The nanobody covers a patch of the head-tail adaptor made of strands, neighboring loops and a little helix, where charged side chains lie among hydrophobic ones. The structures here are models, and every effect on binding is a prediction drawn from them, with nothing measured.

Target sequence: MREYTFSEIVELIRVDEATGEETQRRSYAEIASVRGSETYQAMTVGLKPELMIVLPDWYDDYHGEKRLIYSGNEYRVLRAYKTEDLRAELTVYRLRPGVSDSDTFL

Starting nanobody: QVQLQESGGGLVQPGGSLRLSCAASGTIAIDDLLGWYRQAPGKERELVASIIGFNYIEYAESVEGRFTISRDNVKNTLYLQMNSLKPEDTAMYYCRDVDSNSWGQGTQVTVSS

Co-folded model of the target and the binder:
């Protein structure tokens, strides 16, 4: 039987809609393979999921964040699924920092 | 429910430029995944460019270096600047807010001599 140990750490990113300021919150996590059904869903968006990140408790450890940092890389949450055991399963893809045009507005 | 409306399409010669706009009827969240898609006749709709916030931008390889996506949160508008246009860029172009699963109606871009 595979048991999650939650030995990894992620930083969940929240953005303030009024100011654009970002805050981070740490959570323990387990890294797993993307489920086949989630790969299909991501293909309809045109994006390739890279990882599933499991958080220990849906209510305590996941507050609906759309981005996170794991192992120095930033990821976008494509889908969040609450398991029967109340885990949070996050299907994520890796973000690449864009090369901003100097004309890009903020 | 956010409504999206594209504009700025048209007929242009190879090497020309067009700027597409996508006006939203309401506020778009900063962290929403926004994208421009295109569909040429007989082909599948494909992602051309995407933006999250103002800094996380990706392009399809076929348009990288020629197209620039941007957004203006004051105007609730998404843009696609298309330079050095080629005949293979001919398609119906759509904007999408992936998080709300909202699509615009599309604007036609035709690149022809």
């Amino acid at each position: 039987m595979r048991e999650y140990t939650f030995s990894e750490i992620v930083e969940l990113i929240r953005v303030d809609e009024a100011t654009g300021e970002e805050t981070q919150r740490r959570s323990y996590a387990e890294i797993a393979s993307v489920r086949g059904s989630e790969t299909y869903q991501a293909m309809t968006v045109g994006l390739k999921p890279e990882l599933m990140i499991v958080l220990p408790d849906w209510y305590d450890d996941y507050h609906g964040e759309k981005r996170l940092i794991y192992s120095g890389n930033e990821y976008r949450v494509l889908r969040a699924y609450k398991t029967e055991d109340l885990r949070a399963e996050l299907t994520v893809y890796r973000l690449r920092p864009g090369v901003s045009d100097s004309d890009t507005f903020l | 429910q956010v409504q999206l409306q594209e504009s700025g399409g048209g007929l242009v010669q190879p090497g020309g430029s067009l700027r597409l706009s996508c006006a939203a009827s309401g506020t778009i969240a900063i962290d929403d995944l926004l994208g421009w898609y295109r569909q040429a006749p007989g082909k599948e709709r494909e992602l051309v460019a995407s933006i999250i916030g103002f800094n996380y931008i990706e392009y399809a390889e076929s348009v990288e270096g020629r197209f620039t996506i941007s957004r203006d949160n004051v105007k609730n508008t998404l843009y696609l600047q298309m330079n050095s246009l080629k005949p293979e860029d001919t398609a119906m172009y759509y904007c999408r807010d992936v998080d709300s699963n909202s699509w615009g109606q599309g604007t036609q871009v035709t690149v022809s001599s």

Residues are numbered sequentially along each chain, without an antibody numbering scheme. Every substitution is in the binder, and each variant is built on and compared with the current lead, initially the starting nanobody.

D31→Y + L33→H changes two CDR1 residues. D31 forms a salt bridge with target R67, packs against target V15 and K66, and hydrogen-bonds through its backbone to target R76. L33 only grazes target L47, R76 and Y93. The predicted verdict is a loss. The variant has no reliable pose; losing the salt bridge is a plausible cause, but the two substitutions cannot be separated.

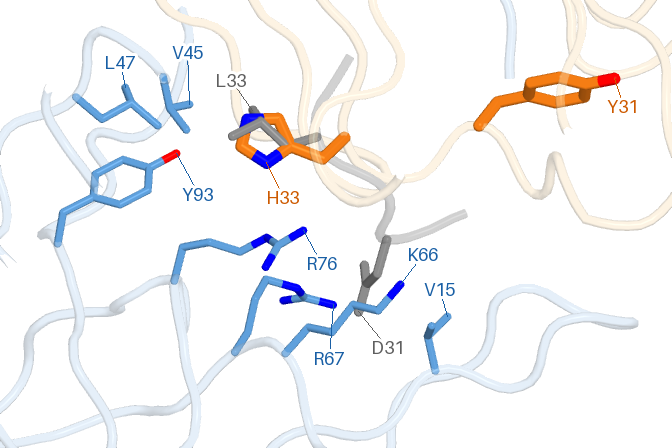
D31→Y + L33→H is laid onto the earlier pose near target L47, K66, R67 and R76, with old side chains in gray, new ones in orange and target residues in blue. The close-ups each come from a single predicted structure, whose polar contacts are dashed; the text goes by what most predictions agree on, which may be fewer bonds.

D31→L alone replaces the aspartate that pairs with target R67. With leucine present, the binder's hold is expected to loosen. No dependable pose emerges. Leucine is similar in size but uncharged, which suggests that this basic patch needs the carboxylate.

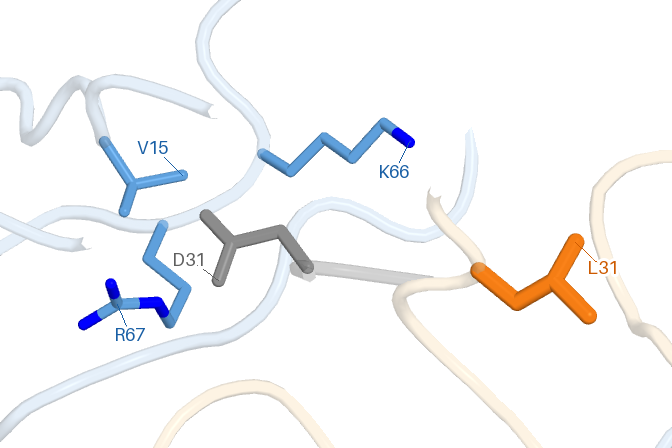
D31→L is laid onto the earlier pose beside target V15, K66 and R67.

D31→P + I57→F alters the same salt-bridging aspartate and a CDR2 isoleucine with no steady target contact. The computed effect on binding is detrimental, and the placement becomes uncertain. Proline lacks both a charge and a backbone NH, either of which could matter, while the share of I57→F is unknown.

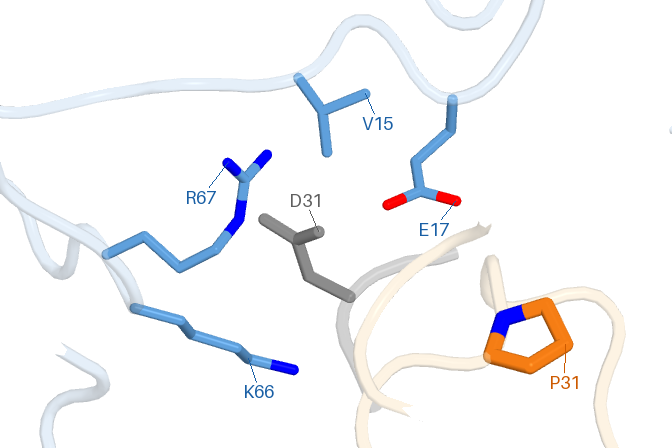
D31→P is laid onto the earlier pose among target V15, E17, K66 and R67.

I30→L changes a CDR1 residue that rests against target V15 and E17 and makes a backbone hydrogen bond to the latter. For predicted binding, the substitution is neutral, and it is not kept. The pose shifts, and leucine loses the packing against target E17 but retains the V15 contact and the hydrogen bond. Either aliphatic shape seems adequate here.

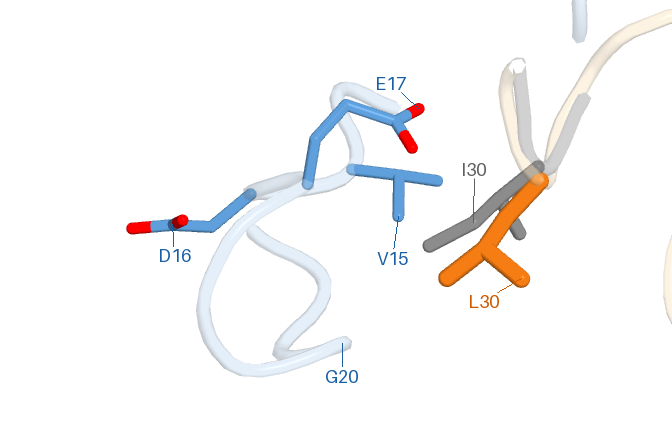
I30→L is shown with target V15, D16, E17 and G20.

D31→I + R96→F replaces the partner of target R67 and a CDR3 arginine that just brushes target T44 and V45. For this variant, predicted affinity falls. It finds no convincing pose. The missing aspartate could be explanation enough, so little can be inferred about binder position 96.

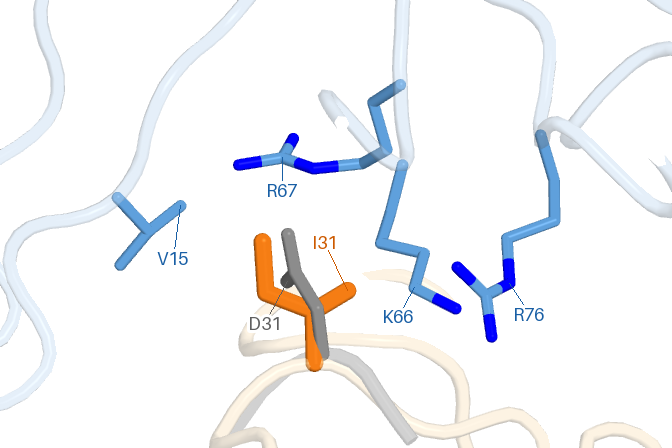
D31→I is shown with target V15, K66, R67 and R76.

N55→R lengthens a CDR2 residue that makes only glancing contact with target S100. The modeled verdict is a gain, and the variant becomes the current lead. The arginine has no steady partner of its own, although binder R96 now hydrogen-bonds to the backbone of target T44. Any benefit appears indirect, and the local contacts do not explain it.

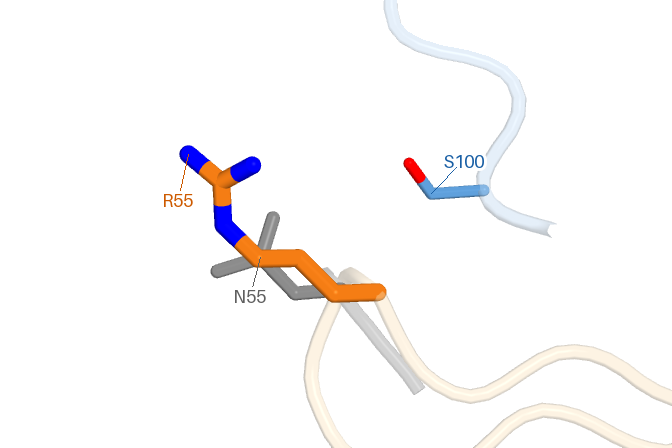
N55→R is shown beside target S100.

D99→Y changes a CDR3 aspartate that forms a salt bridge with target R76 and packs against target K66. With tyrosine there, the hold is predicted to loosen sharply. No reliable pose remains. A bulky neutral ring cannot replace the charge pairing, which probably anchors CDR3.

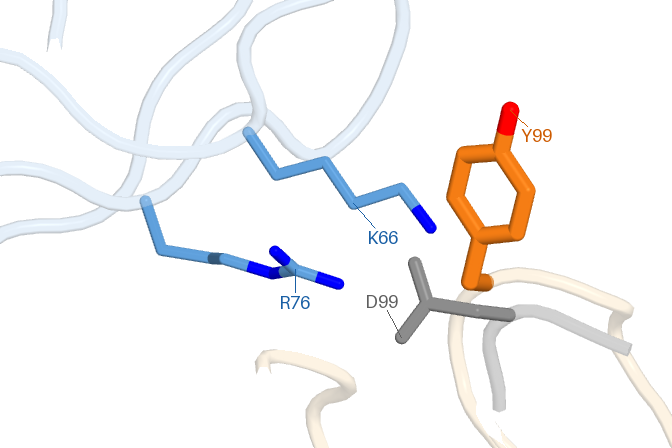
D99→Y is shown with target K66 and R76.

L33→W + I57→M enlarges the CDR1 leucine now lying against target L47 and replaces an isoleucine with no steady partner. The predicted effect is detrimental. Tryptophan reaches target V45, L47 and L78, while methionine makes no lasting contact. Three interactions disappear: binder L47 with target L47, binder R96 with target T44, and binder D99 with target K66. The large ring may displace its neighbors, though it is not tested alone.

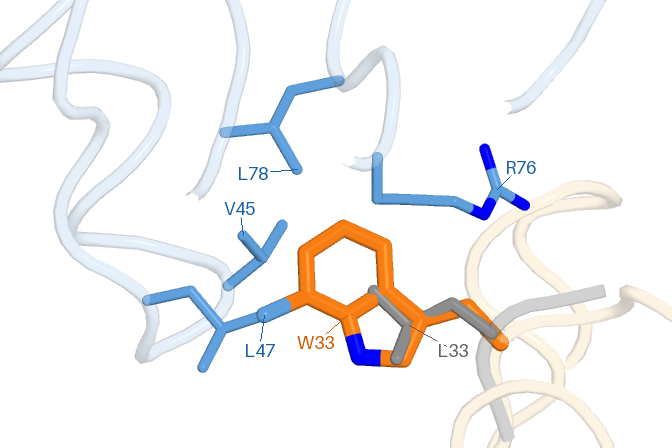
L33→W is shown among target V45, L47, R76 and L78.

Y56→R replaces a CDR2 tyrosine that packs against target E74 and L95 and hydrogen-bonds to that glutamate. For binding, arginine is computed to be detrimental. The variant has no well-defined pose. Although arginine could in principle pair with target E74, it probably cannot reproduce the fit of the flat, rigid ring.

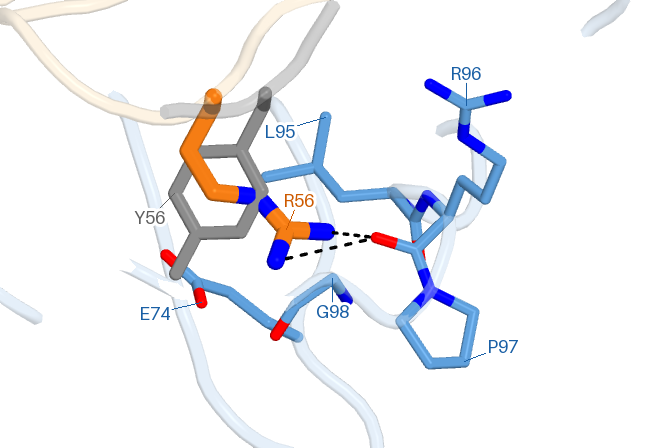
Y56→R is shown with target E74, L95, R96, P97 and G98.

D31→F puts a ring in place of the aspartate, which in the current lead packs against target K66 and R67 and keeps its salt bridge and backbone hydrogen bond. Predicted affinity falls, and the pose is again uncertain. As with leucine, hydrophobic surface appears to be no substitute for negative charge.

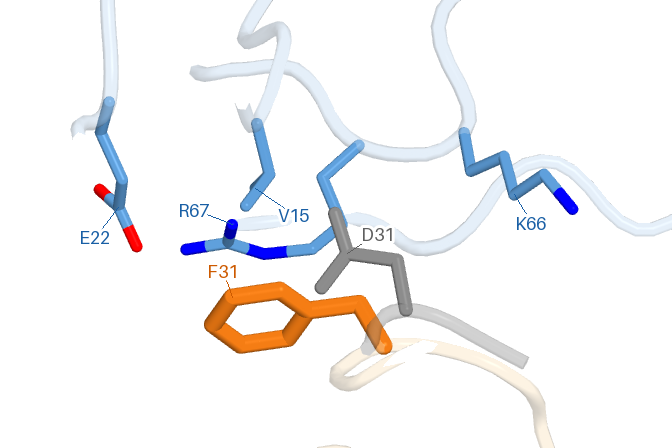
D31→F is shown with target V15, E22, K66 and R67.

E58→F changes a CDR2 glutamate that lies against target Y93 and hydrogen-bonds to it. The predicted verdict is a loss. No trustworthy pose is found. Phenylalanine cannot make that hydrogen bond, and its ring may be hard to accommodate.

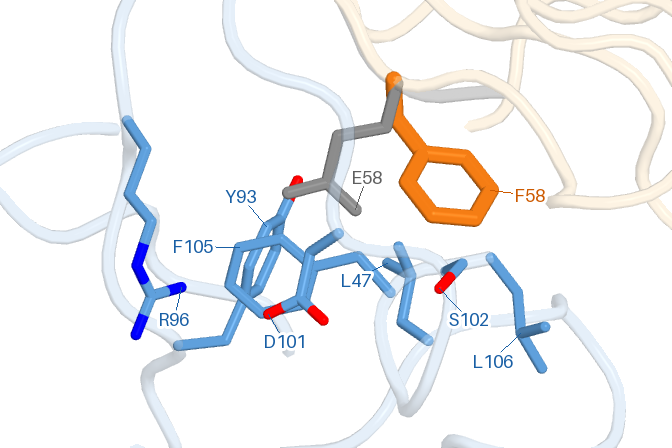
E58→F is shown with target L47, Y93, R96 and F105.

G53→I adds a side chain at a CDR2 position with no steady target contact. With it present, the hold is expected to stay about the same, and the current lead stands. Isoleucine skims target E22 and R67. Binder D31 gains a salt bridge with target K66, but loses its packing against target R67 and approaches the like-charged target E17. These changes may cancel out.

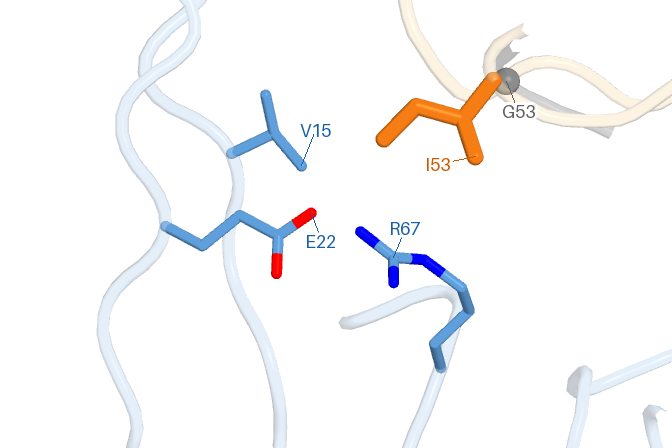
G53→I is shown with target V15, E22 and R67.

I52→V trims one carbon from a CDR2 residue that packs against target R76. The predicted effect is strongly favorable, and this variant becomes the current lead. Valine keeps that contact and also meets target L95. The shorter side chain may let CDR2 settle more snugly against the target's hydrocarbon surface.

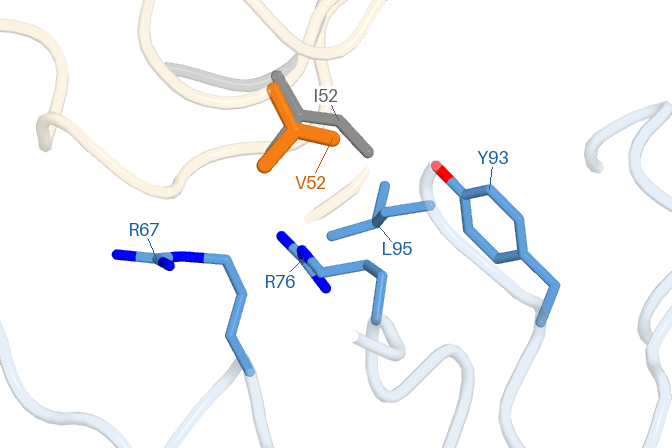
I52→V is shown among target R67, R76, Y93 and L95.

D32→N + L33→I changes adjacent CDR1 residues: D32 forms a salt bridge with target K66, and L33 rests on target L47. For modeled binding, the pair is beneficial, and both substitutions join the current lead. Asparagine holds target K66 by a hydrogen bond, and isoleucine packs against target L47, R76 and Y93. Binder Y56 gains contact with target R67, while binder D99 loses its packing against target K66. Broader packing may account for the gain, but neither substitution can be credited alone.

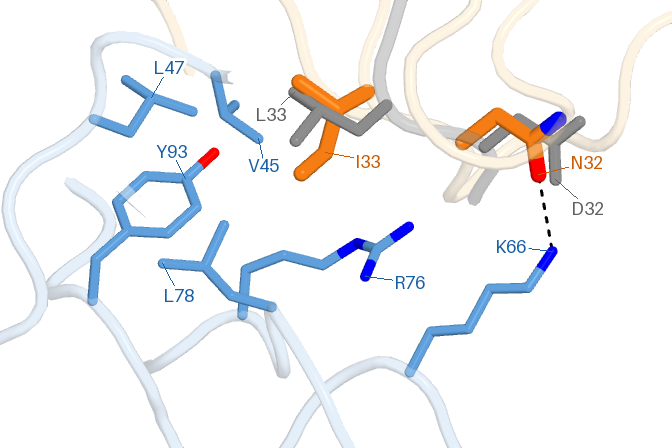
D32→N + L33→I is shown with target V45, L47, K66, R76, L78 and Y93.

R55→N restores the original CDR2 residue at a position whose backbone now hydrogen-bonds to that of target G98. Predicted affinity stays level, and arginine is retained. Asparagine makes the same backbone bond. The side chain seems to matter little in this setting, despite the earlier gain with arginine.

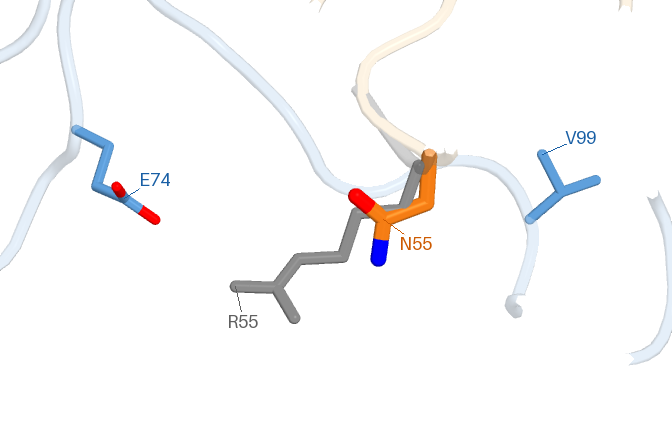
R55→N is shown with target E74 and V99.

Y56→D replaces the tyrosine that now spans target R67, E74 and L95 and hydrogen-bonds to the glutamate. The computed verdict is a large loss. The pose shifts, and aspartate merely grazes target R96. Binder R55 pairs with target E74 and binder E58 meets target L47 and Y93, but binder I30, I33 and R55 lose contacts with target E17, Y93 and G98, respectively. Since both charges fare poorly at position 56, the missing ring is the likely common cause, perhaps compounded here by repulsion from target E74.

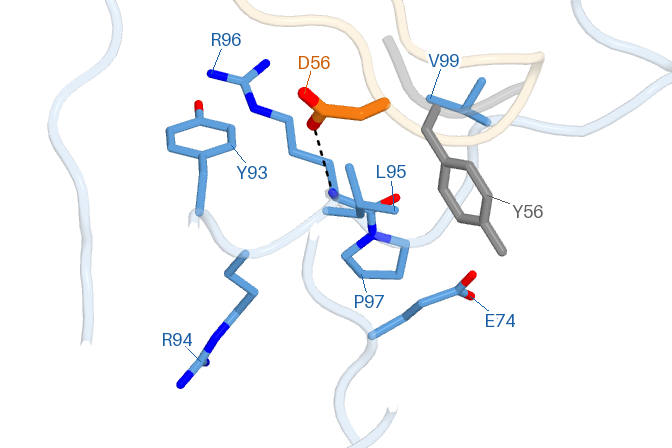
Y56→D is shown with target E74, Y93, L95 and R96.

V52→D puts a charge where valine packs against target R76 and L95. With aspartate present, the hold is predicted to weaken greatly. The variant has no reliable pose. Despite the nearby arginine, this site seems to call for hydrophobic packing, and stripping water from a carboxylate would be costly.

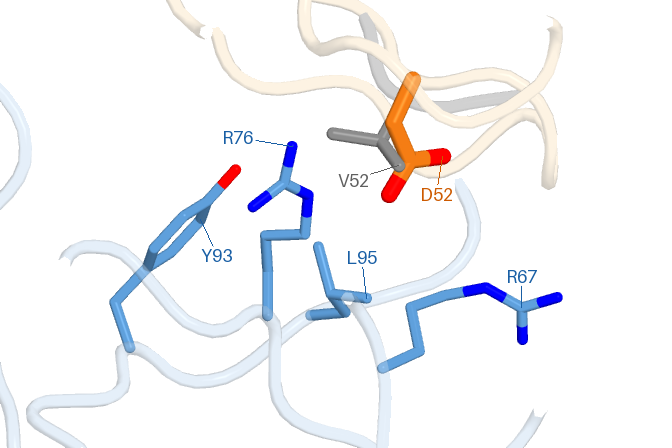
V52→D is laid onto the earlier pose among target R67, R76, Y93 and L95.

A29→D + F54→P changes a CDR1 alanine that lightly touches target E17 and K66, and a CDR2 phenylalanine with no steady contact in the current lead. The predicted effect is detrimental. Aspartate forms a salt bridge with target K66, while proline finds no partner. Binder Y56 gains target R96 and P97 but loses target R67, binder E58 meets target L47, and binder I30 loses both interactions with target E17. Repulsion from that glutamate or a reshaped CDR2 could outweigh the new bridge.

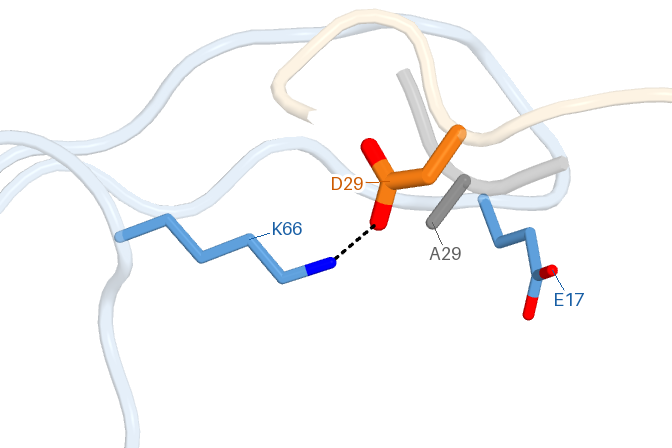
A29→D is shown with target E17 and K66.

The best design overall carries D32→N + L33→I + I52→V + N55→R. It is predicted to bind far better than the starting nanobody, with a confidently modeled interface.

Final nanobody: QVQLQESGGGLVQPGGSLRLSCAASGTIAIDNILGWYRQAPGKERELVASIVGFRYIEYAESVEGRFTISRDNVKNTLYLQMNSLKPEDTAMYYCRDVDSNSWGQGTQVTVSS

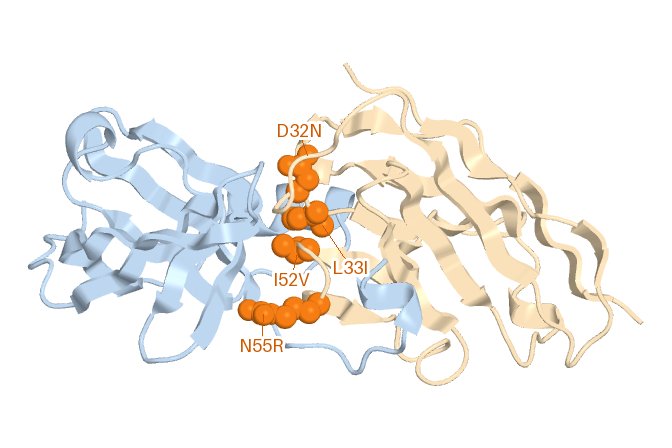
The final complex shows the target in pale blue and the binder in pale orange, with side chains that differ from the start as orange spheres.

Against this target, the predictions favor aspartates at binder positions 31 and 99, facing target R67 and R76, and a tyrosine at binder position 56 lying across target R67, E74 and L95. They favor compact aliphatic packing nearby: valine at binder position 52 against target R76 and L95, and isoleucine at 33 against target L47, R76 and Y93. That isoleucine is supported only together with binder N32, which hydrogen-bonds to target K66.

Binder position 30 accepts isoleucine or leucine beside target V15, and positions 53 and 55 tolerate the alternatives tried. Binder Y37, L47, R96 and V98 cover the target's T44 to L47 stretch, though none is tested alone.

The predictions argue against hydrophobic replacements for the two anchoring aspartates, a charged residue at binder position 56, aspartate at 52, phenylalanine at 58 and possibly tryptophan at 33. They also caution against accepting a new salt bridge or wider packing at the expense of established contacts.